Q: On the HTH gntR-type domain-containing protein from Clostridium, one residue stands out at the site considered here: a phenylalanine, the only aromatic side chain in a patch made mostly of aliphatic residues and methionines, with a few acidic and polar neighbours. The binder is a nanobody, and these are the two starting sequences.
Target sequence: MLIEIQFDSETPIYMQIRNEIVKAIATGKLKDGDGLPSVRQMSSMIEVNLHTINKAYNILKSEGYVQIDRRKGVIVKVDKKESYKTEFEEKMELILSESFLMGISEEEVLKRVKENFKKFSKED
Starting nanobody: DVQLVESGGGLVQAGGSLGLSCAASGTSSNANIMGWYRQAPGKQREMVATSKSESNLKYADSAKGRFTISRDNAKNTVYLQMNSLKPEDTAVYYCNYRLFSLSGGSQHYWGQGTQVTVSS

This is the structural model for those sequences.
């Protein structure tokens, strides 16, 4: 499973790693119980400091996408959080407001939603 | 599939200059590490310079101050300008394109190599 990092992006590298892993889980490229590379392996691969990788993995744990075990490493485990519903509503309202102001039509938004949900894993 | 085509090698006298280029095709990613490695006869392949972005660059000690790596993301191309060349720079120079894999670590794609020969 390939990940893409934009080293000149305004988005911090730890957020890019977090985002790539979330998308990989959603599309089924990473499955429940899959192991992620160790902090050292990931740091070596991307050539960034260990702190950057630790921060990404801790965010993923806090948000309910992985479990971290000192012996077993980082494992994909989605824990559906009830509190996310409020966050979802707020994020959706903001992105739709921005989209409206930038001239993105309702039809374009609905098309994008449909296309993205086609990518998500439901089963093999 | 990533395909890499190098150009610009050749024979040059010590103190001279050469420019190498490498165009990558068949890739869906433009955010990976690109770079130049070299291998002299009987030696292991070694890093010369790598580029994470147009502004994020890394050099081997042997290249610092003499070689300049640059990349043009729009053309998916990486360049190596080599100045003040020495006989010890004689090697086959390989373009490298690196993708990141969560299951396999770094995936390296290599060009066929271009010979640089520096005569004294």
């Amino acid at each position: 499973m390939l990940i893409e990092i934009q080293f000149d992006s305004e988005t911090p590298i730890y957020m890019q790693i977090r985002n790539e892993i979330v998308k990989a889980i959603a599309t089924g490229k990473l499955k429940d119980g899959d192991g992620l590379p160790s902090v050292r392996q990931m740091s070596s691969m991307i050539e960034v400091n260990l702190h950057t990788i630790n921060k990404a993995y801790n965010i993923l744990k806090s948000e309910g996408y992985v479990q971290i075990d000192r012996r077993k490493g980082v494992i994909v485990k989605v824990d559906k959080k009830e509190s996310y519903k409020t966050e979802f509503e707020e994020k959706m309202e903001l992105i739709l407001s921005e989209s409206f102001l930038m001239g993105i039509s309702e039809e374009e938004v609905l098309k994008r939603v449909k296309e993205n949900f086609k990518k998500f894993s439901k089963e093999d | 599939d990533v395909q890499l085509v190098e150009s610009g090698g050749g024979l040059v006298q010590a103190g001279g200059s050469l420019g190498l280029s490498c165009a990558a095709s068949g890739t869906s990613s433009n955010a990976n590490i690109m770079g130049w490695y070299r291998q002299a006869p009987g030696k292991q392949r070694e890093m010369v310079a790598t580029s994470k972005s147009e502004s994020n660059l890394k050099y081997a000690d042997s290249a610092k101050g003499r070689f300049t790596i640059s990349r043009d993301n729009a053309k998916n191309t990486v360049y190596l300008q080599m100045n003040s060349l020495k006989p010890e720079d004689t090697a086959v120079y390989y373009c490298n394109y690196r993708l990141f894999s969560l299951s396999g670590g770094s995936q390296h794609y290599w060009g066929q190599g271009t010979q640089v020969t520096v005569s004294s």
What does the nanobody place around that phenylalanine?

A: The target residue is Phe7, in a loop, and three nanobody residues pack on it: Ile33 in CDR1, Lys52 in CDR2 and Phe100 in CDR3. Phe100 also reaches the target's Ile3, Ile5, Met45 and Ile46, and pairs backbone to backbone with Ile3. Further along CDR3, Leu102 sits among the target's Met1, Ile3, Leu30, Pro37 and Met42. Around this greasy centre, the nanobody's Arg98 forms a salt bridge with the target's Glu47, and Lys52 hydrogen-bonds to the backbone of Glu47. Numbers simply count along each chain, so they are not a standard antibody scheme. The structures are computed, not measured, and so is every effect on binding, judged from how a structure prediction model rates the interface.

Q: Take the charged position first. In CDR3, p.Arg98Lys keeps the positive charge but changes the side chain that carries it. How does the mutation fare?

A: It is expected to enhance affinity, and it becomes the running best. Arg98 has a salt bridge with the target's Glu47. Lys98 keeps that and adds a side-chain hydrogen bond to the backbone of Met45, as well as packing on Met45. Elsewhere, Asn32 of the nanobody gains hydrogen bonds with the backbone of the target's Ile5, and the backbone of Ser28 gains one to Glu4. A likely reason is that lysine holds the charge pairing while making more of its surroundings.

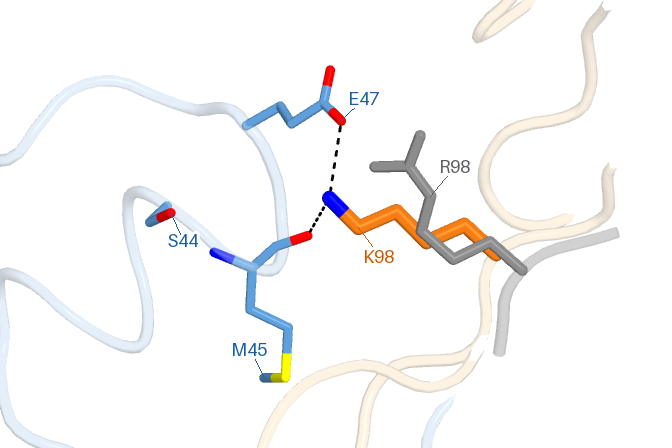
Close-up of p.Arg98Lys, with the old side chain in gray, the new one in orange and the target's Ser44, Met45 and Glu47 in blue. Throughout, dashed lines are the polar contacts of just the one model drawn; some don't hold up in repeat predictions, and the text doesn't count them.

Q: With Lys98 in place, the next round turns to another CDR3 residue. What happens with p.Ser101Tyr, which swaps a small polar side chain for a large aromatic one?

A: It scores below the running best, so Ser101 stays. The serine makes only slight contact with the target's Met1, Leu2 and Met45, while Tyr101 packs properly on Met1 and Leu2. The nanobody's Leu102 also gains contact with Leu30. Against that, Ile33 no longer packs on Phe7, and the pairing of Asn32 with the backbone of Ile5 is lost, as is the Ser28 backbone bond to Glu4. The bulk of tyrosine probably costs more around it than its own contacts return.

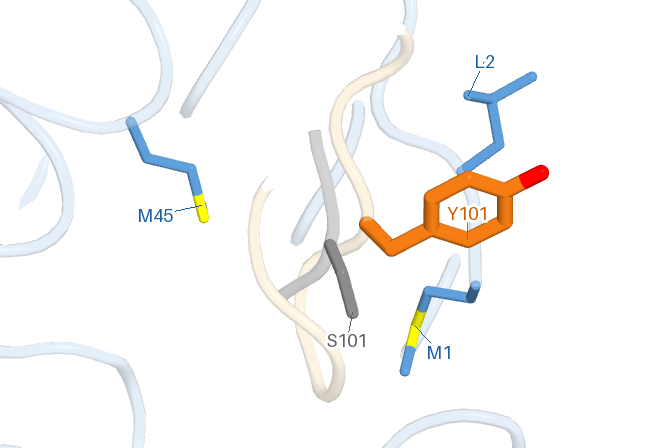
Close-up of p.Ser101Tyr, showing the target's Met1, Leu2 and Met45.

Q: Moving to CDR1, p.Asn30Arg puts a long, positively charged side chain where a short, neutral one was. The target has acidic residues in this area. What is the effect?

A: The mutation is predicted to be strongly deleterious, and Asn30 is kept. The asparagine hydrogen-bonds to the target's Asp8. Arg30 packs on Gln6 instead and shows no contact with Asp8, despite the opposite charges. Ser28 loses its hydrogen bonds to Glu4, and Asn32 loses its backbone pairing with Ile5. The larger side chain may disturb how CDR1 sits on the target.

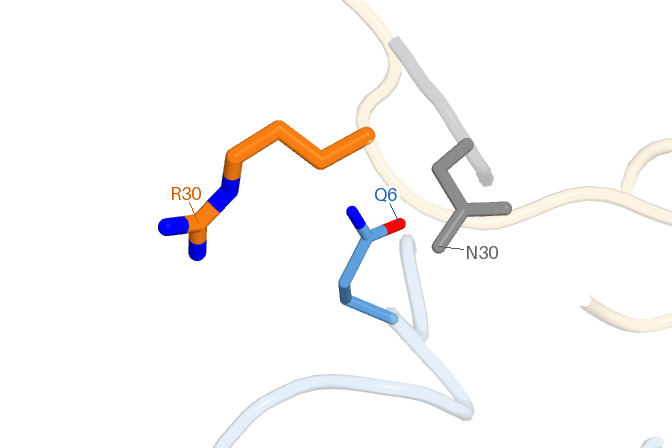
Close-up of p.Asn30Arg with the old binder laid onto the new pose, showing the target's Gln6.

Q: Back in CDR3, next to Lys98, p.Leu99Arg replaces a greasy side chain with a long, charged one. Does the running best change?

A: It does: p.Leu99Arg is predicted to be advantageous and is carried forward alongside Lys98. Leu99 only grazes the target's Leu2, whereas Arg99 packs on it. Asn30 now packs on Gln6 and Leu102 on Leu30, though the Ser28 backbone bond to Glu4 disappears. No new charge pairing appears, so the contacts explain the gain only in part. One plausible reading is that arginine's long carbon chain can cover Leu2 while its charge suits a position that is not fully buried.

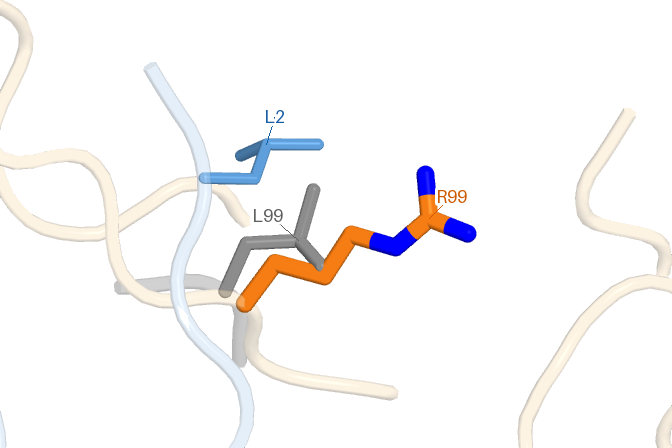
Close-up of p.Leu99Arg, showing the target's Leu2.

Q: Now for Leu102, the CDR3 residue surrounded by nonpolar target side chains. What does p.Leu102Phe do, given that it stays nonpolar but becomes larger and aromatic?

A: It is predicted to be severely damaging, and Leu102 remains in the running best. On paper, little is lost. Phe102 keeps the backbone pairing with Met1 and the packing on Met1, Ile3, Leu30, Pro37 and Met42, and it adds the target's Ile21. Ser101 even gains a hydrogen bond to the backbone of Met1, while Asn30 loses its packing on Gln6. The contact list does not account for so large a drop; a poor fit of the bigger ring is a possible cause.

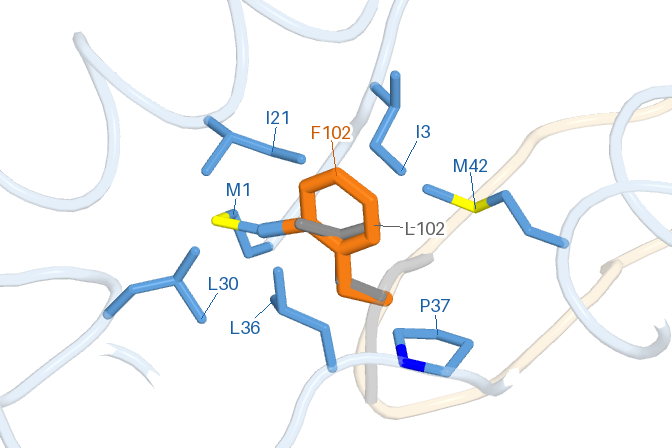
Close-up of p.Leu102Phe, showing the target's Met1, Ile3, Ile21, Leu30, Leu36, Pro37 and Met42.

Q: p.Asn30Arg comes up again, this time with Arg99 present. Does the changed background alter the answer?

A: No, it again scores far below the running best, and Asn30 stays. In this background the asparagine packs on the target's Gln6, and Arg30 hydrogen-bonds to Gln6 instead. Around it, Ser28 loses its bond to Glu4, Asn32 its backbone pairing with Ile5, and Ile33 its packing on Phe7. As in the earlier round, one local contact is exchanged for another while neighbouring CDR1 contacts go, which fits the idea that a long charged side chain unsettles this loop.

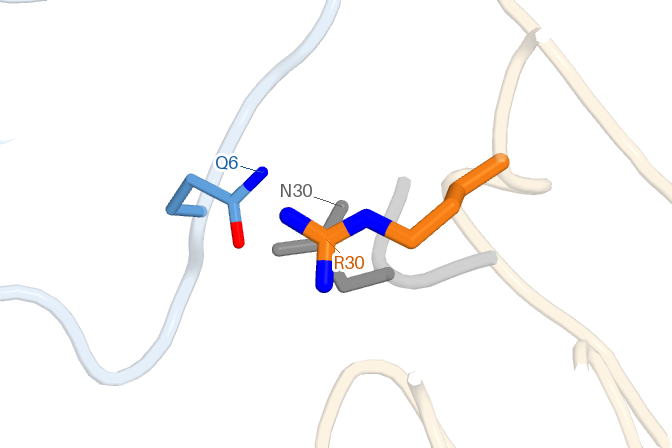
Close-up of p.Asn30Arg in the Arg99 background, with the old binder laid onto the new pose and the target's Gln6 shown.

Q: What about the residue that meets Phe7 from CDR3? p.Phe100Leu keeps it nonpolar but removes the ring.

A: This mutation is expected to reduce affinity sharply, so Phe100 is retained. Phe100 packs on the target's Ile5, Phe7, Met45 and Ile46 and pairs with the backbone of Ile3. For Leu100, the model settles on no reliable placement, so its contacts cannot be compared one by one. The likely loss is the broad, flat surface of the aromatic ring, which a leucine cannot fully replace.

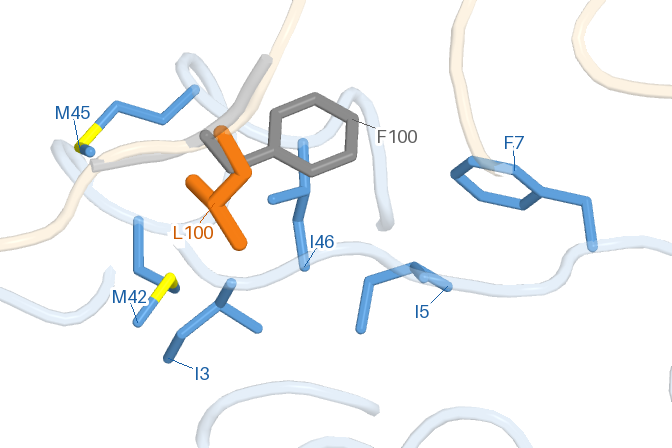
Close-up of p.Phe100Leu, showing the target's Ile3, Ile5, Phe7, Met42, Met45 and Ile46.

Q: In CDR2, p.Ser55Arg introduces a large positive charge. How does that compare?

A: It is predicted to be neutral, and with no gain to carry forward, the running best keeps Ser55. Neither the serine nor the arginine makes a lasting contact with the target. The one recorded change is remote: Leu102 no longer packs on Leu30. A side chain that does not engage the target would be expected to matter little, whatever its charge.

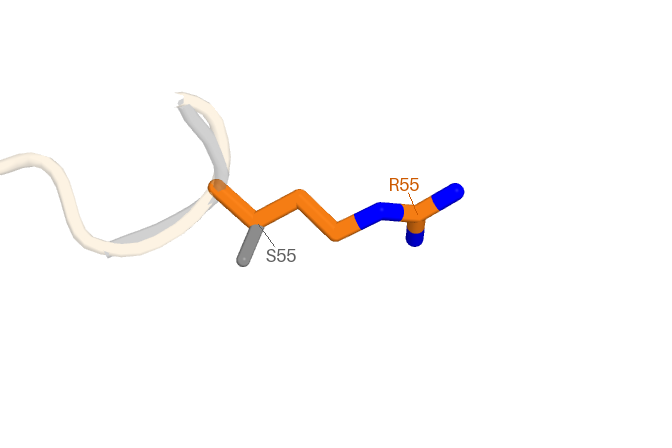
Close-up of p.Ser55Arg, where no target residue is close enough to be drawn.

Q: Ile33 is the CDR1 residue that faces Phe7. What does p.Ile33His do, trading an aliphatic side chain for a polar ring?

A: It is predicted to be highly deleterious, and Ile33 is kept. The isoleucine packs on the target's Phe7 and Glu47. His33 has no dependable position in the model, so nothing firm can be said about what it touches. A polar side chain is probably a weak substitute for an aliphatic one against Phe7.

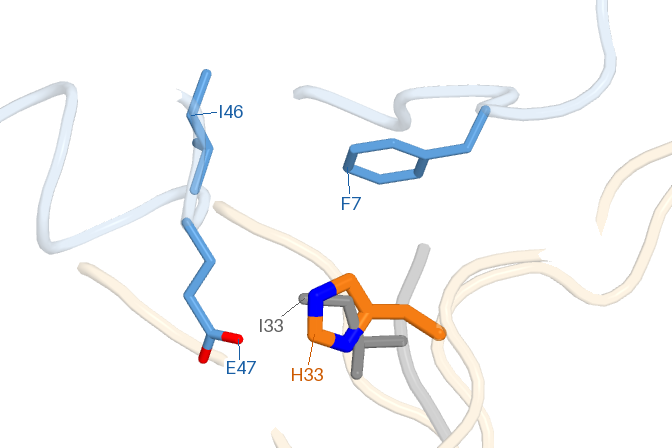
Close-up of p.Ile33His, showing the target's Phe7, Ile46 and Glu47.

Q: Return to Phe100. With p.Phe100Tyr the ring stays and a hydroxyl group is added. Is that enough of a match?

A: Apparently not: it scores far below the running best, which keeps Phe100. Tyr100 holds the backbone pairing with the target's Ile3 and still packs on Ile5, Met45 and Ile46, with Ile3 added, but its contact with Phe7 is gone. Lys98 loses its hydrogen bond to the backbone of Met45. New hydrogen bonds from Tyr97 and the Ser28 backbone to Glu4, and from Asn30 to Asp8, do not make up for this. The added polar group is probably unwelcome in such a nonpolar setting.

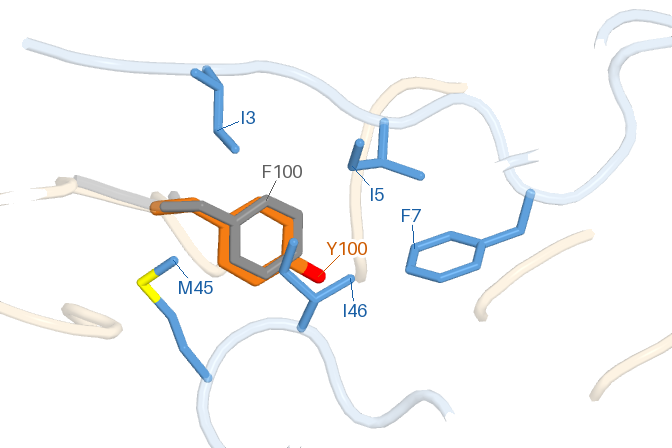
Close-up of p.Phe100Tyr, showing the target's Ile3, Ile5, Phe7, Met45 and Ile46.

Q: And position 101 with an aliphatic side chain, p.Ser101Leu?

A: It is predicted to be strongly damaging, so the serine stays. Leu101 packs on the target's Leu2, where Ser101 has only faint contact with Met1, Leu2 and Met45. In exchange, the neighbouring Leu102 loses its packing on Met42. Added greasy contact does not help here, perhaps because the extra bulk disturbs a neighbour that matters more.

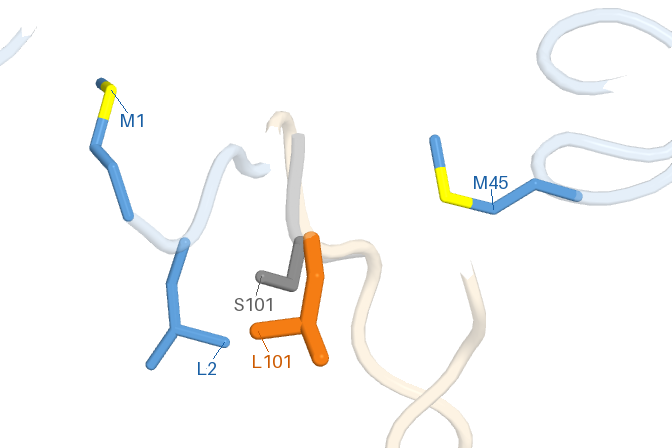
Close-up of p.Ser101Leu, showing the target's Met1, Leu2 and Met45.

Q: Position 99 now holds arginine. What if it becomes aromatic, as p.Arg99Phe?

A: Affinity is expected to fall heavily, and Arg99 remains. Arg99 packs on the target's Leu2, but the model gives Phe99 no trustworthy placement, so the replacement's contacts are unknown. Together with the earlier gain over leucine, this suggests that position 99 favours a long, charged side chain over a purely nonpolar one, even beside a leucine.

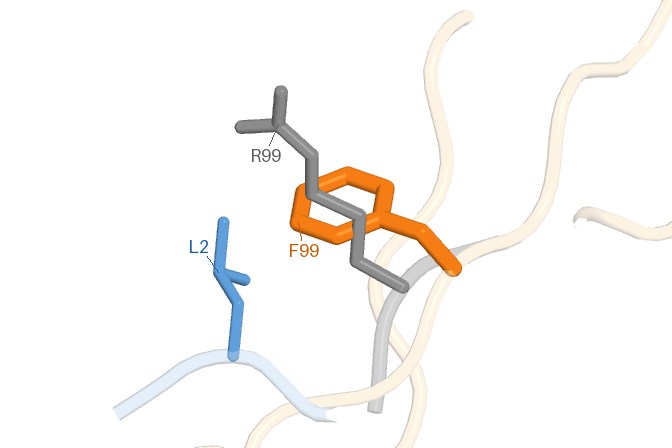
Close-up of p.Arg99Phe, showing the target's Leu2.

Q: At the start of CDR1, p.Ser28Asn exchanges one small polar side chain for a slightly larger one. What follows?

A: Very little: the mutation is predicted to be tolerated, level with the running best, and Ser28 is kept. Both side chains hydrogen-bond to the target's Glu4. The only listed loss is the packing of Leu102 on Leu30. Keeping a polar group that can bond to Glu4 is the simplest explanation for the even result.

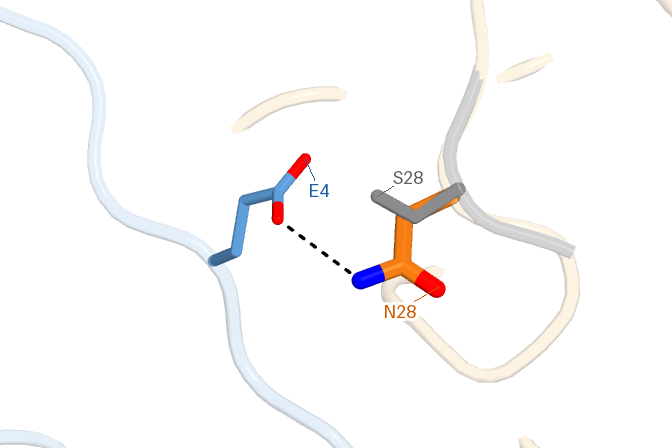
Close-up of p.Ser28Asn, showing the target's Glu4.

Q: Does p.Ser101Trp, the largest side chain yet at that position, behave differently?

A: It is predicted to be severely deleterious, and Ser101 stays in the running best. The serine's contacts with Met1, Leu2 and Met45 are slight, and Trp101 cannot be placed with any confidence. Tyrosine, leucine and tryptophan all score below serine here, which points to size as the common problem.

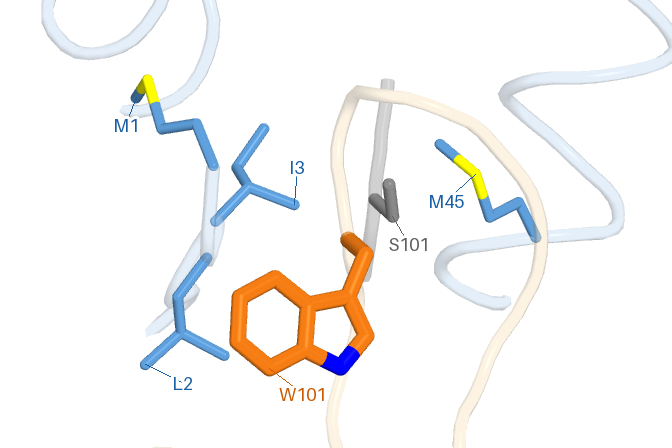
Close-up of p.Ser101Trp, showing the target's Met1, Leu2, Ile3 and Met45.

Q: In CDR2, p.Lys52Gln removes a positive charge but keeps a fairly long polar side chain. What does the target make of it?

A: The change is expected to reduce affinity greatly, so Lys52 is retained. Lysine packs on the target's Phe7 and Glu47 and hydrogen-bonds to the backbone of Glu47. Gln52 still packs on Phe7 and bonds to the backbones of Ile46 and Glu47, but no longer packs on Glu47. New contacts from Ser29, Ser53 and Asn73 are offset by losses at Ser28, Asn30 and Asn32. Losing a positive charge beside the acidic Glu47 is a reasonable suspect.

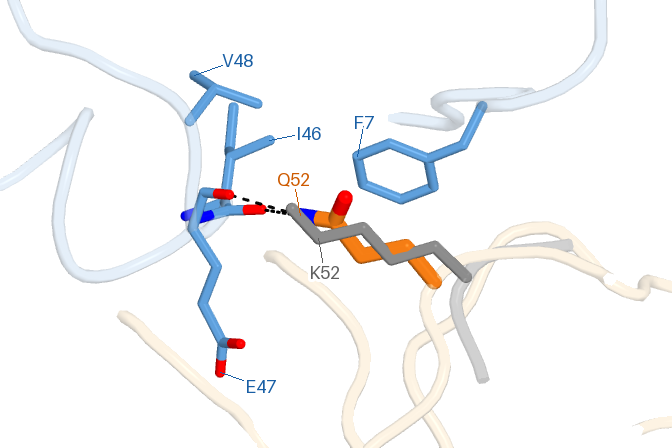
Close-up of p.Lys52Gln, showing the target's Phe7, Ile46, Glu47 and Val48.

Q: Position 28 once more, now with a nonpolar side chain: p.Ser28Ile?

A: It scores far below the running best, and Ser28 is kept. Ile28 has no lasting contact with the target, so the hydrogen bond to Glu4 is gone. Asn32 loses its bonds to the Ile5 backbone and Ile33 its packing on Phe7, while Ala31 gains contact with Ile5 and Ser101 a bond to the backbone of Met1. Isoleucine cannot offer a side-chain hydrogen bond to Glu4, which asparagine could, and that difference probably contributes.

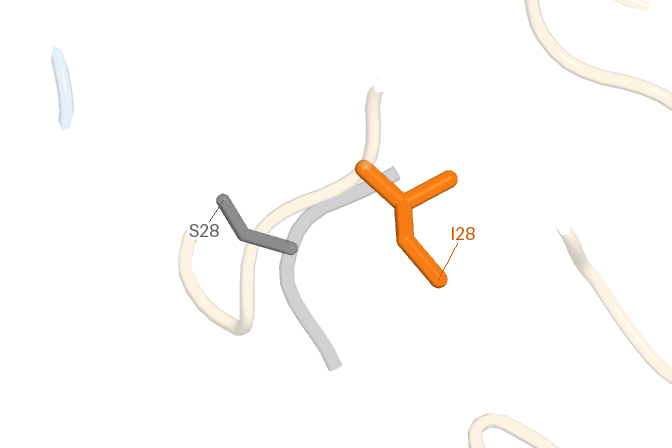
Close-up of p.Ser28Ile with the old binder laid onto the new pose, where no target residue is close enough to be drawn.

Q: At Leu102, p.Leu102Ile keeps the size and the greasiness and changes only the branching. Is it interchangeable?

A: Not quite; it is predicted to be deleterious, though less severely than phenylalanine at the same place, and Leu102 stays. Ile102 keeps the backbone pairing with Met1 and packs on the same target residues, Met1, Ile3, Leu30, Pro37 and Met42. The contacts therefore do not explain the drop. Side-chain shape may matter here as well as size.

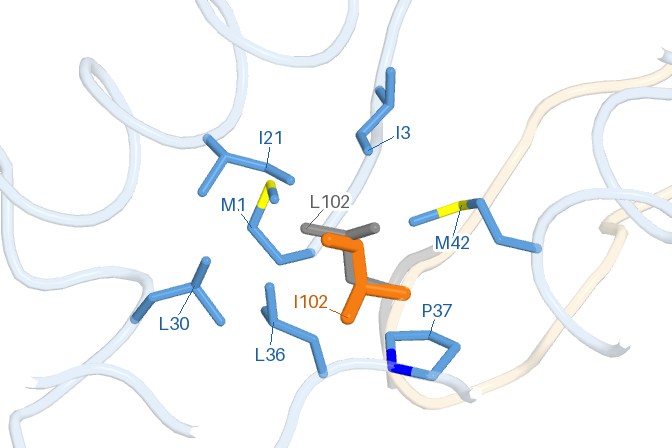
Close-up of p.Leu102Ile, showing the target's Met1, Ile3, Ile21, Leu30, Leu36, Pro37 and Met42.

Q: And p.Phe100Ile, another aliphatic side chain in place of the ring?

A: It is predicted to be severely damaging, and Phe100 is kept. Ile100 retains the backbone pairing with Ile3 and packs on Met45 and Ile46, but loses the target's Ile5 and Phe7. Ile33 also lets go of Phe7, Ala31 of Glu4, and Asn32 of its backbone pairing with Ile5. A smaller side chain without a ring likely leaves this nonpolar patch poorly covered.

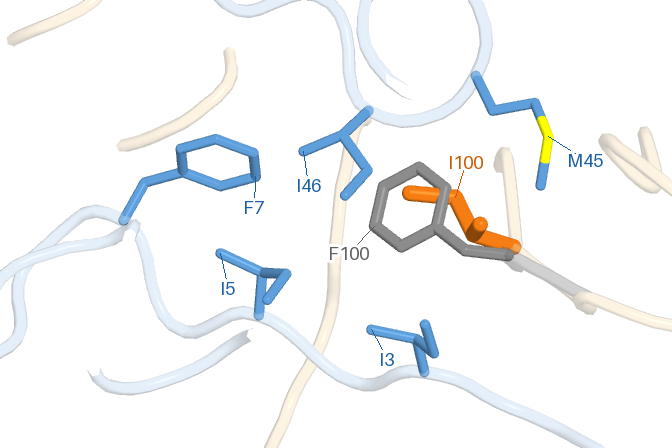
Close-up of p.Phe100Ile, showing the target's Ile3, Ile5, Phe7, Met45 and Ile46.

Q: Which design stands at the end, and how does it compare with the start?

A: The best design carries two mutations, p.Arg98Lys and p.Leu99Arg, and is predicted to bind far better than the starting nanobody. Each was an improvement in its own round. The predicted interface is held with moderate confidence, and whether the design binds in reality is unknown.
Final nanobody: DVQLVESGGGLVQAGGSLGLSCAASGTSSNANIMGWYRQAPGKQREMVATSKSESNLKYADSAKGRFTISRDNAKNTVYLQMNSLKPEDTAVYYCNYKRFSLSGGSQHYWGQGTQVTVSS

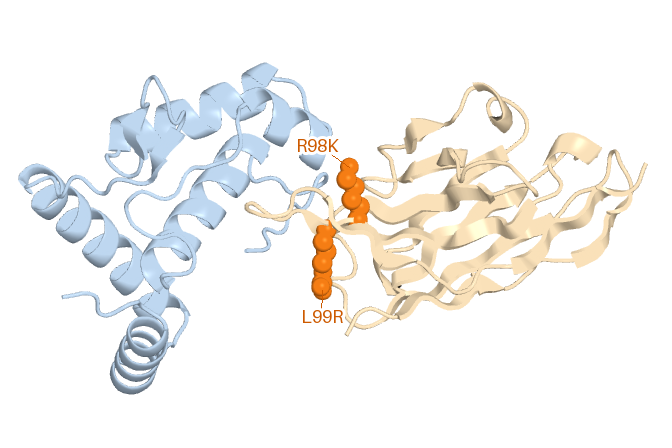
The whole final complex, with the target in pale blue, the binder in pale orange and the side chains that differ from the start as orange spheres.

Q: So what does this target want from a binder?

A: The predictions favor a nonpolar core with polar and charged contacts around it. At the core, position 100 calls for phenylalanine against the target's Ile5, Phe7, Met45 and Ile46: leucine, isoleucine and tyrosine all fare much worse, so both the ring and its lack of a polar group seem to count. Position 102 favors leucine among Met1, Ile3, Leu30, Pro37 and Met42, with isoleucine worse and phenylalanine far worse. Position 33 favors isoleucine over histidine against Phe7, though only that one swap was tried.

Around Glu47, the predictions favor positive charge: lysine over arginine at 98, and lysine over glutamine at 52. Position 99, beside Leu2, favors arginine over leucine or phenylalanine. Position 28 does well with a small polar residue that can bond to Glu4; serine and asparagine are level, and isoleucine is much worse.

What to avoid is bulk at 101, where serine outscores tyrosine, leucine and tryptophan, and arginine at 30, which is unfavorable in both backgrounds despite the acidic residues nearby. Position 55 appears indifferent to arginine. The broader lesson is that a new contact is not a gain in itself: several mutations add one and still score lower, often as contacts elsewhere are lost.